Nanobody variants against an excisionase-family DNA-binding protein from Flavobacteriaceae

Target sequence: MSSKIQVQRICEYCKEEFTAKKTTTKYCSHKCNSRHYKEKVKQAKISKSNEETTHKITLEVEKLNVLEFLTPKQVSVLLSCSIKTVYRNIKKGNIKAINFGERTIRVKRSDIDDLFKM

Starting nanobody: QVQLQESGGGLVQAGGSLRLSCAASGTNVYLPGMGWYRQAPGKERELVASINYSGRTNYADSVKGRFTISRDNAKNTVYLQMNSLKPEDTAVYYCAVVTFRSDVFPAEFNYWGQGTQVTVSS

This is the structural model for those sequences.
Amino acid sequence: MSSKIQVQRICEYCKEEFTAKKTTTKYCSHKCNSRHYKEKVKQAKISKSNEETTHKITLEVEKLNVLEFLTPKQVSVLLSCSIKTVYRNIKKGNIKAINFGERTIRVKRSDIDDLFKM
Amino acid sequence: QVQLQESGGGLVQAGGSLRLSCAASGTNVYLPGMGWYRQAPGKERELVASINYSGRTNYADSVKGRFTISRDNAKNTVYLQMNSLKPEDTAVYYCAVVTFRSDVFPAEFNYWGQGTQVTVSS
């Protein structure tokens, strides 16, 4: 008559101890089960959105790989920083820049590549 | 804030292979540079390999031809394939990434993982 199982488990969502009838029960309630599923779906959507954004940026970076000279905006894309950061570091001398006249500034791609020689 | 998770370390016999992985999470989706450093007991941390935004790689002379760095830009993950391992490769291997913040420039590795132990027995 006493084959009924009662075991203490920890709910995978709320982290509270509870009594379960099966050794495999994951959640203390249907509500926690539903909330955990919704959280998993939310996290999956965020992850996919991040991957799509990274892919688009990667494709843009790949297009710049064939250029010998870059604008400050293109440098900001390659370095993943603001254009203000690029201009600040040109002024500081950390990024070598070439003025072609009429306020046209270019950066040699090899000088950007050299920032990563360690 | 970037968080780095290394995996793939362990014990291996000389001549064997290991593949290290490092996933970056918790911030912007694109990193211009990623790399691996190592530190053996009593020695300074040294660059093992790096890879930049264009896929250009650099290797320490001691590992050239044996180790290969690669990256998956969509996942912000860097890999180190280590072949023909020698006892002198024994070290803690650290994943590192570059971000360009206004207060940290030029390209220095800004974020480091906790490290993974690689032990090569003879």
């Amino acid at each position: 008559m006493s084959s009924k199982i009662q075991v203490q488990r920890i709910c995978e969502y709320c982290k509270e101890e509870f009594t379960a009838k099966k050794t495999t029960t994951k959640y203390c309630s249907h509500k926690c089960n539903s909330r955990h599923y919704k959280e998993k779906v939310k996290q999956a959507k965020i992850s996919k959105s991040n991957e799509e954004t990274t892919h688009k940026i990667t494709l843009e970076v790949e297009k710049l790989n064939v250029l010998e000279f870059l604008t400050p905006k293109q440098v900001s894309v390659l370095l993943s920083c603001s254009i203000k950061t690029v201009y600040r570091n040109i002024k500081k001398g950390n990024i070598k820049a070439i003025n072609f006249g009429e306020r046209t500034i270019r950066v040699k791609r090899s000088d950007i590549d050299d920032l990563f020689k360690m | 804030q970037v968080q780095l998770q290394e995996s793939g370390g362990g014990l291996v016999q000389a001549g064997g292979s290991l593949r290290l992985s490092c996933a970056a999470s918790g911030t912007n989706v694109y990193l211009p540079g990623m790399g691996w450093y190592r530190q053996a007991p009593g020695k300074e941390r040294e660059l093992v390999a790096s890879i930049n935004y264009s896929g250009r790689t650099n290797y320490a002379d001691s590992v050239k031809g044996r180790f290969t760095i690669s990256r998956d830009n969509a996942k912000n993950t860097v890999y180190l394939q280590m072949n023909s391992l020698k006892p002198e490769d024994t070290a803690v291997y650290y994943c590192a990434v570059v971000t360009f913040r206004s207060d940290v420039f030029p390209a220095e590795f800004n974020y480091w993982g906790q490290g993974t132990q690689v032990t090569v027995s003879s």

The starting nanobody covers a mostly helical site. Its CDR1 lies against target I57, V61, L79 and S80, CDR2 meets target L78, D113 and F116, and CDR3 reaches target L79, N89, I95, L115, F116 and M118. Numbering is sequential along each chain, and residues belong to the nanobody unless labelled as target. Every structure and binding outcome here is computed, not measured. Each variant is built on and compared with the template, the best design so far.

(1) Y53H in CDR2, with F100S and F105V in CDR3, is predicted to weaken binding greatly. In the template, Y53 packs against target V61, L78, I112 and F116 and hydrogen-bonds to target D113, while the phenylalanines cover target L79, I95, L115 and F116. The variant has no reliable pose, plausibly because three smaller side chains bury too little of this nonpolar surface.

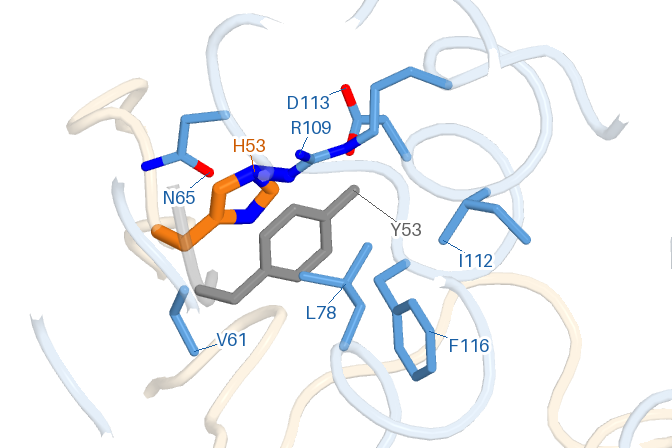
Y53H near target V61, L78, D113 and F116, with the old side chain gray, the new one orange and target residues blue. In every panel, a dashed line is a polar contact in that particular model; the description keeps to bonds found in a majority of the models.

(2) With V29F and Y30L in CDR1 and S102G in CDR3, predicted affinity increases. F29 packs against target I57, whereas valine only grazed target T54. L30 keeps just target V61 of the tyrosine's partners, and G102 gains a backbone hydrogen bond to target N89. The new packing and bond may both help, and all three mutations enter the template.

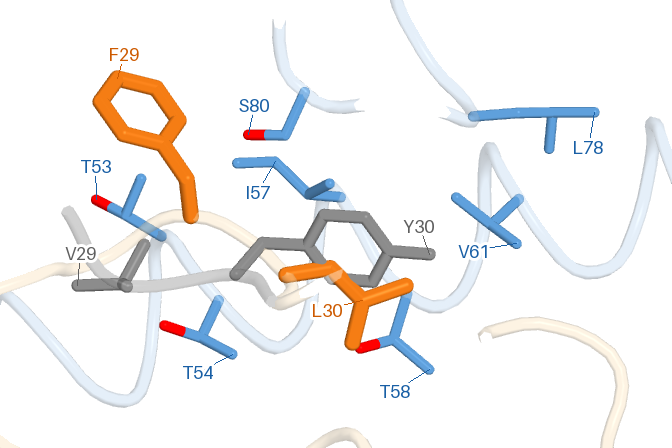
V29F and Y30L near target T54, I57, V61 and S80.

(3) The variant carrying N28Y (CDR1), S50Y (CDR2) and V104N (CDR3) is predicted to bind more tightly and becomes the template. Y50 reaches target F116, adding aromatic packing that serine could not supply, while Y28 keeps the asparagine's contacts. N104 gives up the valine's hold on target N89, I95 and L115, but R101 and D103 gain hydrogen bonds to target S80 and N89. The individual contributions cannot be separated.

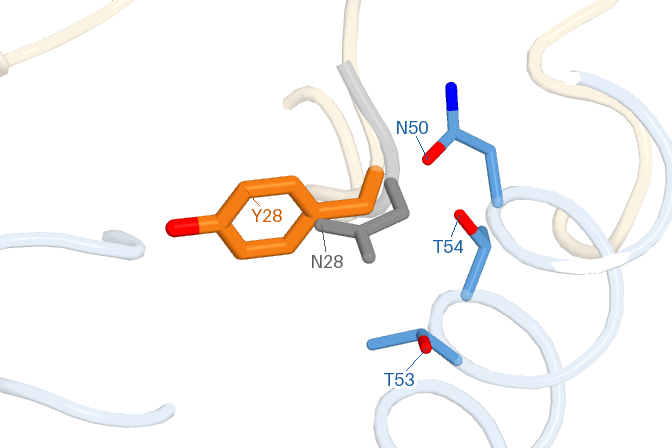
N28Y beside target N50, T53 and T54.

(4) Combining G33R, Y53F and F100L, one in each CDR, is computed to be highly unfavorable. No dependable pose emerges. Arginine may crowd target F116, which G33 skims, while F53 lacks the hydroxyl to bond with target D113, and leucine offers target L79, C81 and F116 less surface than F100.

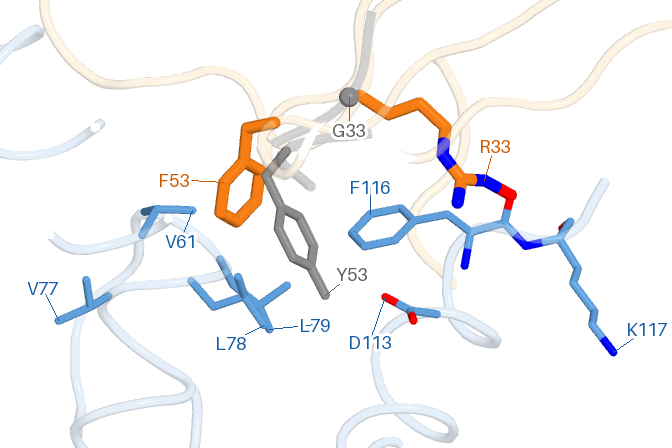
Y53F and G33R near target L78, D113 and F116.

(5) F105L alone, in CDR3, is predicted to diminish binding. Leucine still meets target N89, N94 and I95 but loses target L79 and L115. Both side chains are hydrophobic, so the ring's greater reach probably matters.

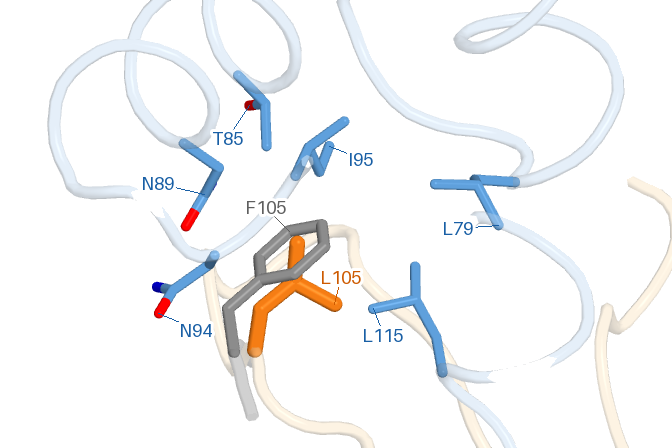
F105L among target L79, N89, I95 and L115.

(6) Predicted affinity decreases with Y28F in CDR1. F28 stays on target N50 but loses the packing against target T53 and the backbone hydrogen bond to target T54, and framework A74 leaves target H55. A polar tip may help seat the loop here, since the original asparagine made the same contacts as tyrosine.

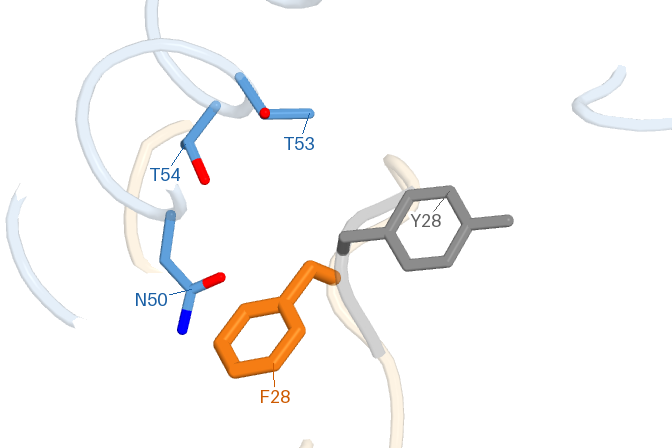
Y28F beside target N50, T53 and T54.

(7) T27H in CDR1 leaves predicted affinity essentially unchanged and is not adopted. Threonine only brushes target N50 and T54, and histidine makes no lasting contact. F29 takes over target N50 and T53 as Y28 moves to target S80, an apparently even exchange.

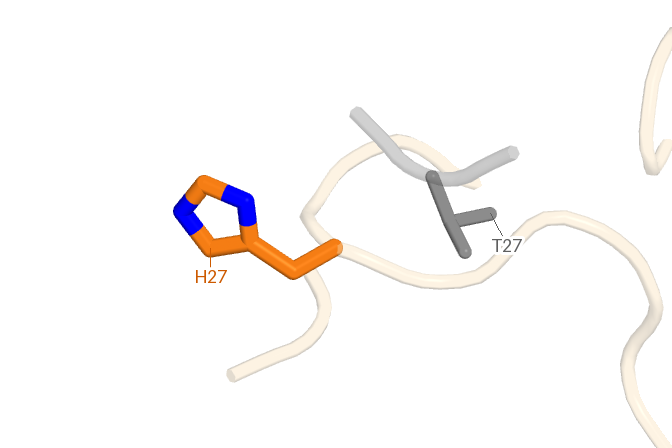
T27H, with no target residue close enough to be drawn.

(8) Together, Y53F and R56Q in CDR2 and F109I in CDR3 are predicted to weaken binding sharply. F53 retains target L78 and F116 but loses target V61, I112 and the hydrogen bond to target D113. Q56 bonds to that aspartate instead, and I109 keeps the contact with target M118. Looser packing at position 53 is a possible, unisolated cause.

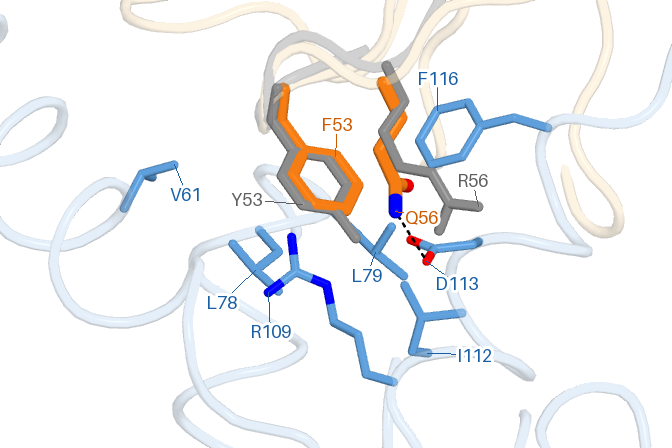
Y53F and R56Q near target V61, L78, D113 and F116.

(9) S54G in CDR2 is predicted to boost binding and is carried forward. Serine scarcely reaches target N65 and R109, whereas glycine forms a backbone hydrogen bond to target N65, perhaps because a residue without a side chain lets the loop settle closer. The pose shifts: Y53 now lies on target I57, T58 and V61, R56 forms a salt bridge with target D113, and framework Y37 bonds to the backbone of target M118. Y28 loses its contacts with target N50, T53 and T54, so these appear dispensable in the new pose.

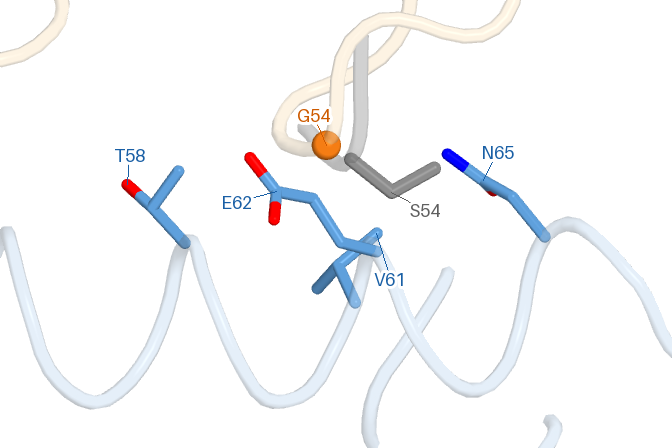
S54G near target T58, V61, E62 and N65, with the old binder laid onto the new pose.

(10) With P32Y (CDR1), R56N (CDR2) and F100A (CDR3), predicted affinity decreases steeply. The model finds no convincing pose. P32 and F100 share target L79 and F116 in the template, where tyrosine may be too bulky for the first position and alanine too small for the second. Neutral N56 also cannot form the salt bridge with target D113.

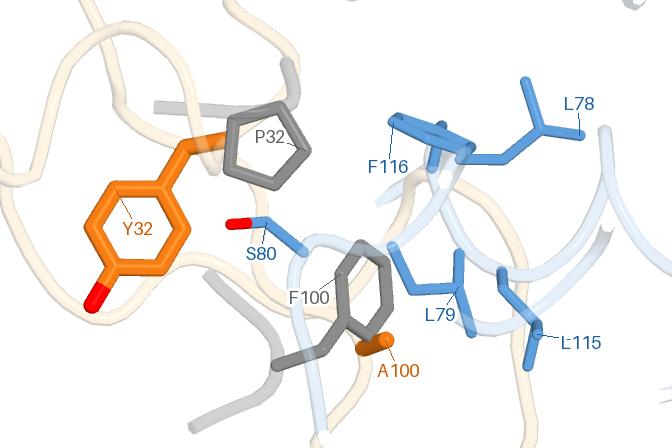
F100A and P32Y near target L79, L115 and F116, with the variant laid onto the earlier design's pose.

(11) L30P and P32S in CDR1, with G102R in CDR3, are computed to be strongly unfavorable. The pose is too uncertain to assign contacts. Moving the proline could reshape the loop that holds L30 on target I57 and P32 on target L79, S80 and F116, and arginine adds bulk where G102 grazes target T85.

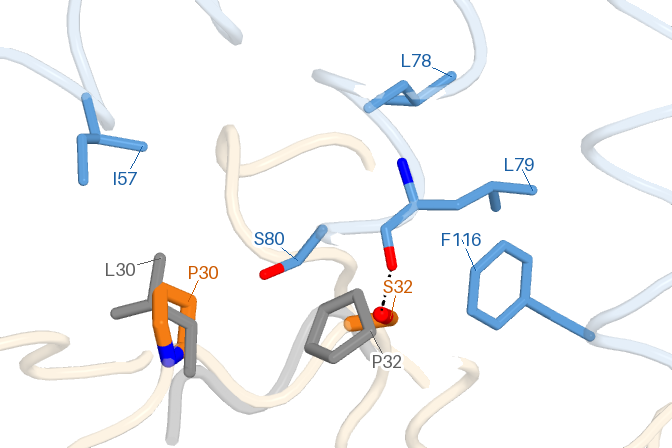
P32S and L30P near target I57, L79, S80 and F116.

(12) A variant with P32A in CDR1 and Y50K and R56K in CDR2 is predicted to bind much more weakly. In a shifted pose, A32 keeps only a faint contact with target F116, and K50 trades aromatic packing for a hydrogen bond to that residue's backbone. K56 loses target N65 and D113 and sits near the like-charged target K117, suggesting that positive charge alone does not replace arginine.

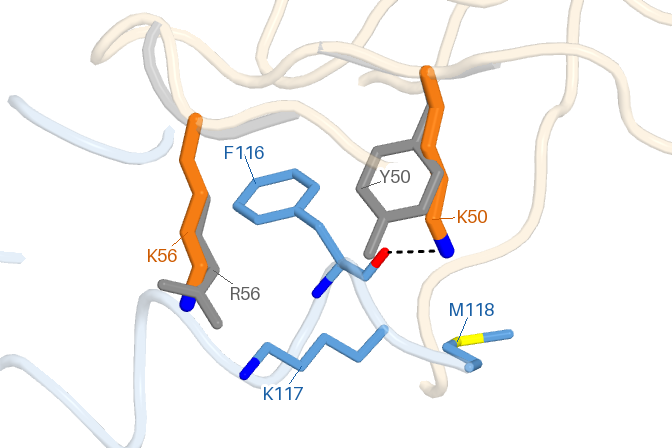
R56K and Y50K near target F116, K117 and M118, with the old binder laid onto the new pose.

(13) G55R in CDR2, plus F100S and N104Y in CDR3, is predicted to diminish binding severely. No trustworthy pose results. G55 and N104 are marginal to the template interface, near target N65 and K92 respectively. Larger residues there may interfere, but losing the F100 ring from target L79, L115 and F116 seems the simpler explanation.

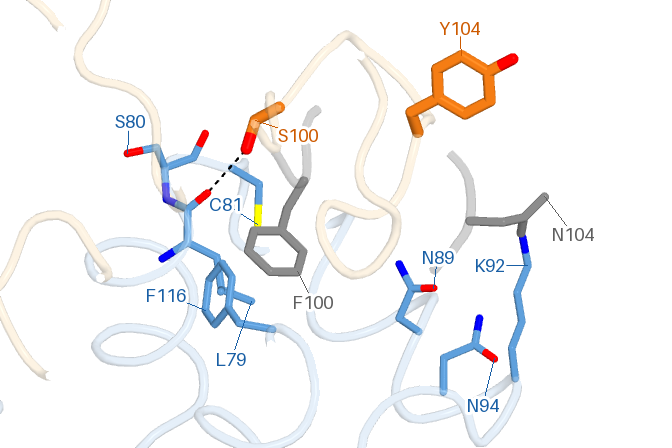
F100S and N104Y near target L79, N89, K92 and F116.

(14) Predicted affinity decreases greatly with Y53R and G54R in CDR2 and F100L in CDR3. The pose moves, and R53 leaves target I57 and T58 to bond with target V77 and S80. R54 forms a salt bridge with target D113 but approaches the positive target R109. L100 keeps only target L79, and Y37 loses target M118. The new polar contacts apparently fail to offset these costs.

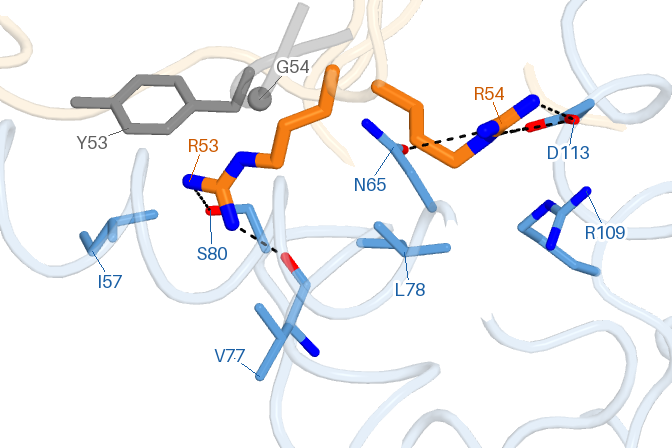
Y53R and G54R near target I57, N65, S80, R109 and D113.

(15) G33D, R56I and F105T, spread over the three CDRs, are predicted to weaken binding drastically. The variant cannot be placed with confidence. Aspartate would put a charge beside target F116, isoleucine cannot pair with target D113, and threonine is probably too short to span target L79 and I95 as F105 does.

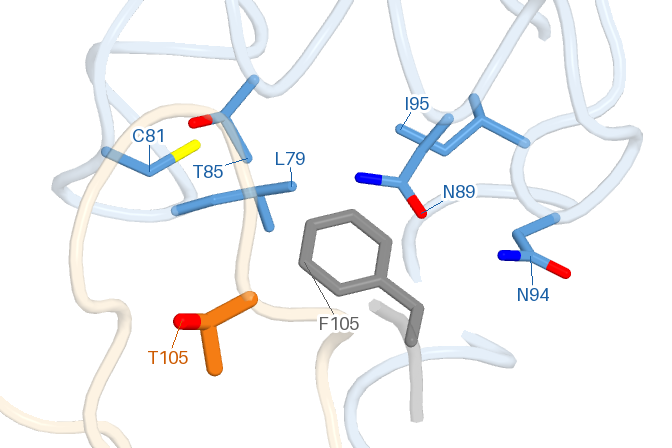
F105T near target L79, T85, N89 and I95, with the variant laid onto the earlier design's pose.

(16) P32Y in CDR1, with N104Y and F105L in CDR3, is computed to be very unfavorable. No well-defined pose is available to explain it. F105L was already unfavorable alone on an earlier template, and tyrosine may not fit where the compact P32 meets target L79, S80 and F116.

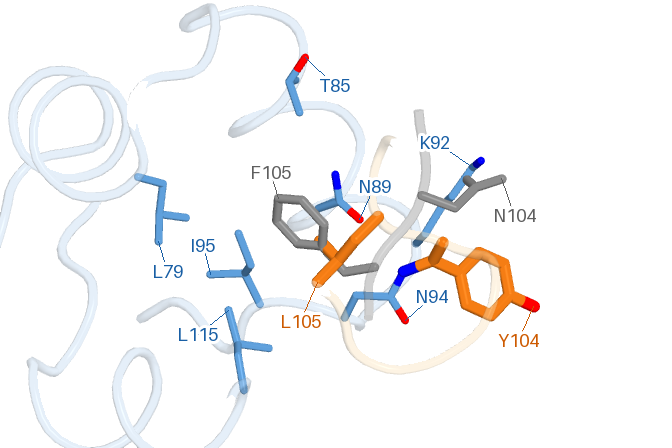
F105L and N104Y near target L79, N89, K92 and I95.

(17) The variant with G33E (CDR1), Y53W (CDR2) and F105I (CDR3) is predicted to bind far more weakly. W53 adds contact with target T54 and a hydrogen bond to target T58, and I105 gains a backbone bond to target N89. However, I105 loses target L79 and N94, E33 presses an acidic side chain against target F116, and Y37 and W112 lose bonding or packing at target M118. These costs presumably outweigh the gains.

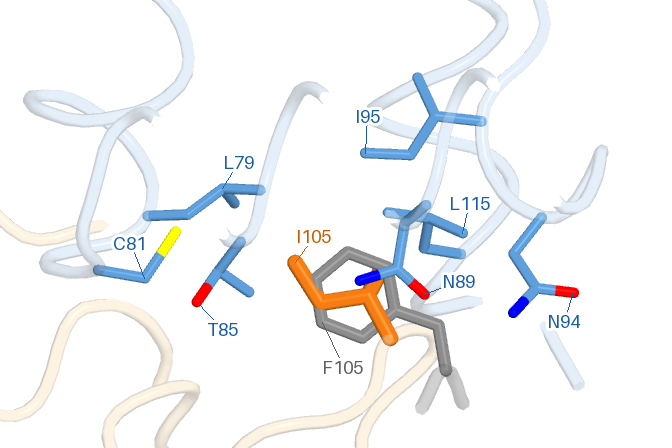
F105I among target L79, T85, N89, N94 and I95.

The best design is variant 9, which carries N28Y, V29F, Y30L, S50Y, S54G, S102G and V104N. It is predicted to bind much more tightly than the starting nanobody, with moderate confidence in the modelled interface.

Final sequence: QVQLQESGGGLVQAGGSLRLSCAASGTYFLLPGMGWYRQAPGKERELVAYINYGGRTNYADSVKGRFTISRDNAKNTVYLQMNSLKPEDTAVYYCAVVTFRGDNFPAEFNYWGQGTQVTVSS

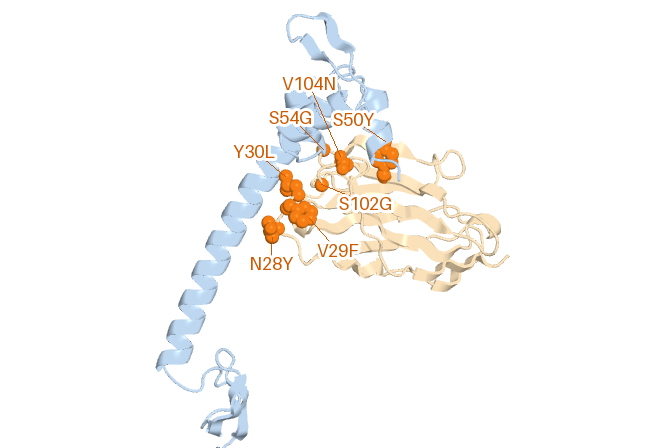
The final complex, with the target pale blue, the nanobody pale orange and side chains that differ from the start as orange spheres.

The predictions favor broad nonpolar coverage of target L79, L115 and F116, supplied by a compact P32 and aromatic Y50 and F100, with the F105 ring extending from target L79 to N89 and I95. L30 and Y53 cover the helix bearing target I57, while Y37, V98, N110 and W112 surround target M118. The favored polar contacts are N52 and a glycine at position 54 bonding to target N65, and an arginine at 56 pairing with target D113.

The predictions disfavor smaller side chains at 100 and 105, charge at 33, and replacement of P32, Y53 or R56. Among these, only F105L is tested alone, so the others rest on combined mutations. Added hydrogen bonds or salt bridges do not appear to make up for lost packing around target L79 and F116.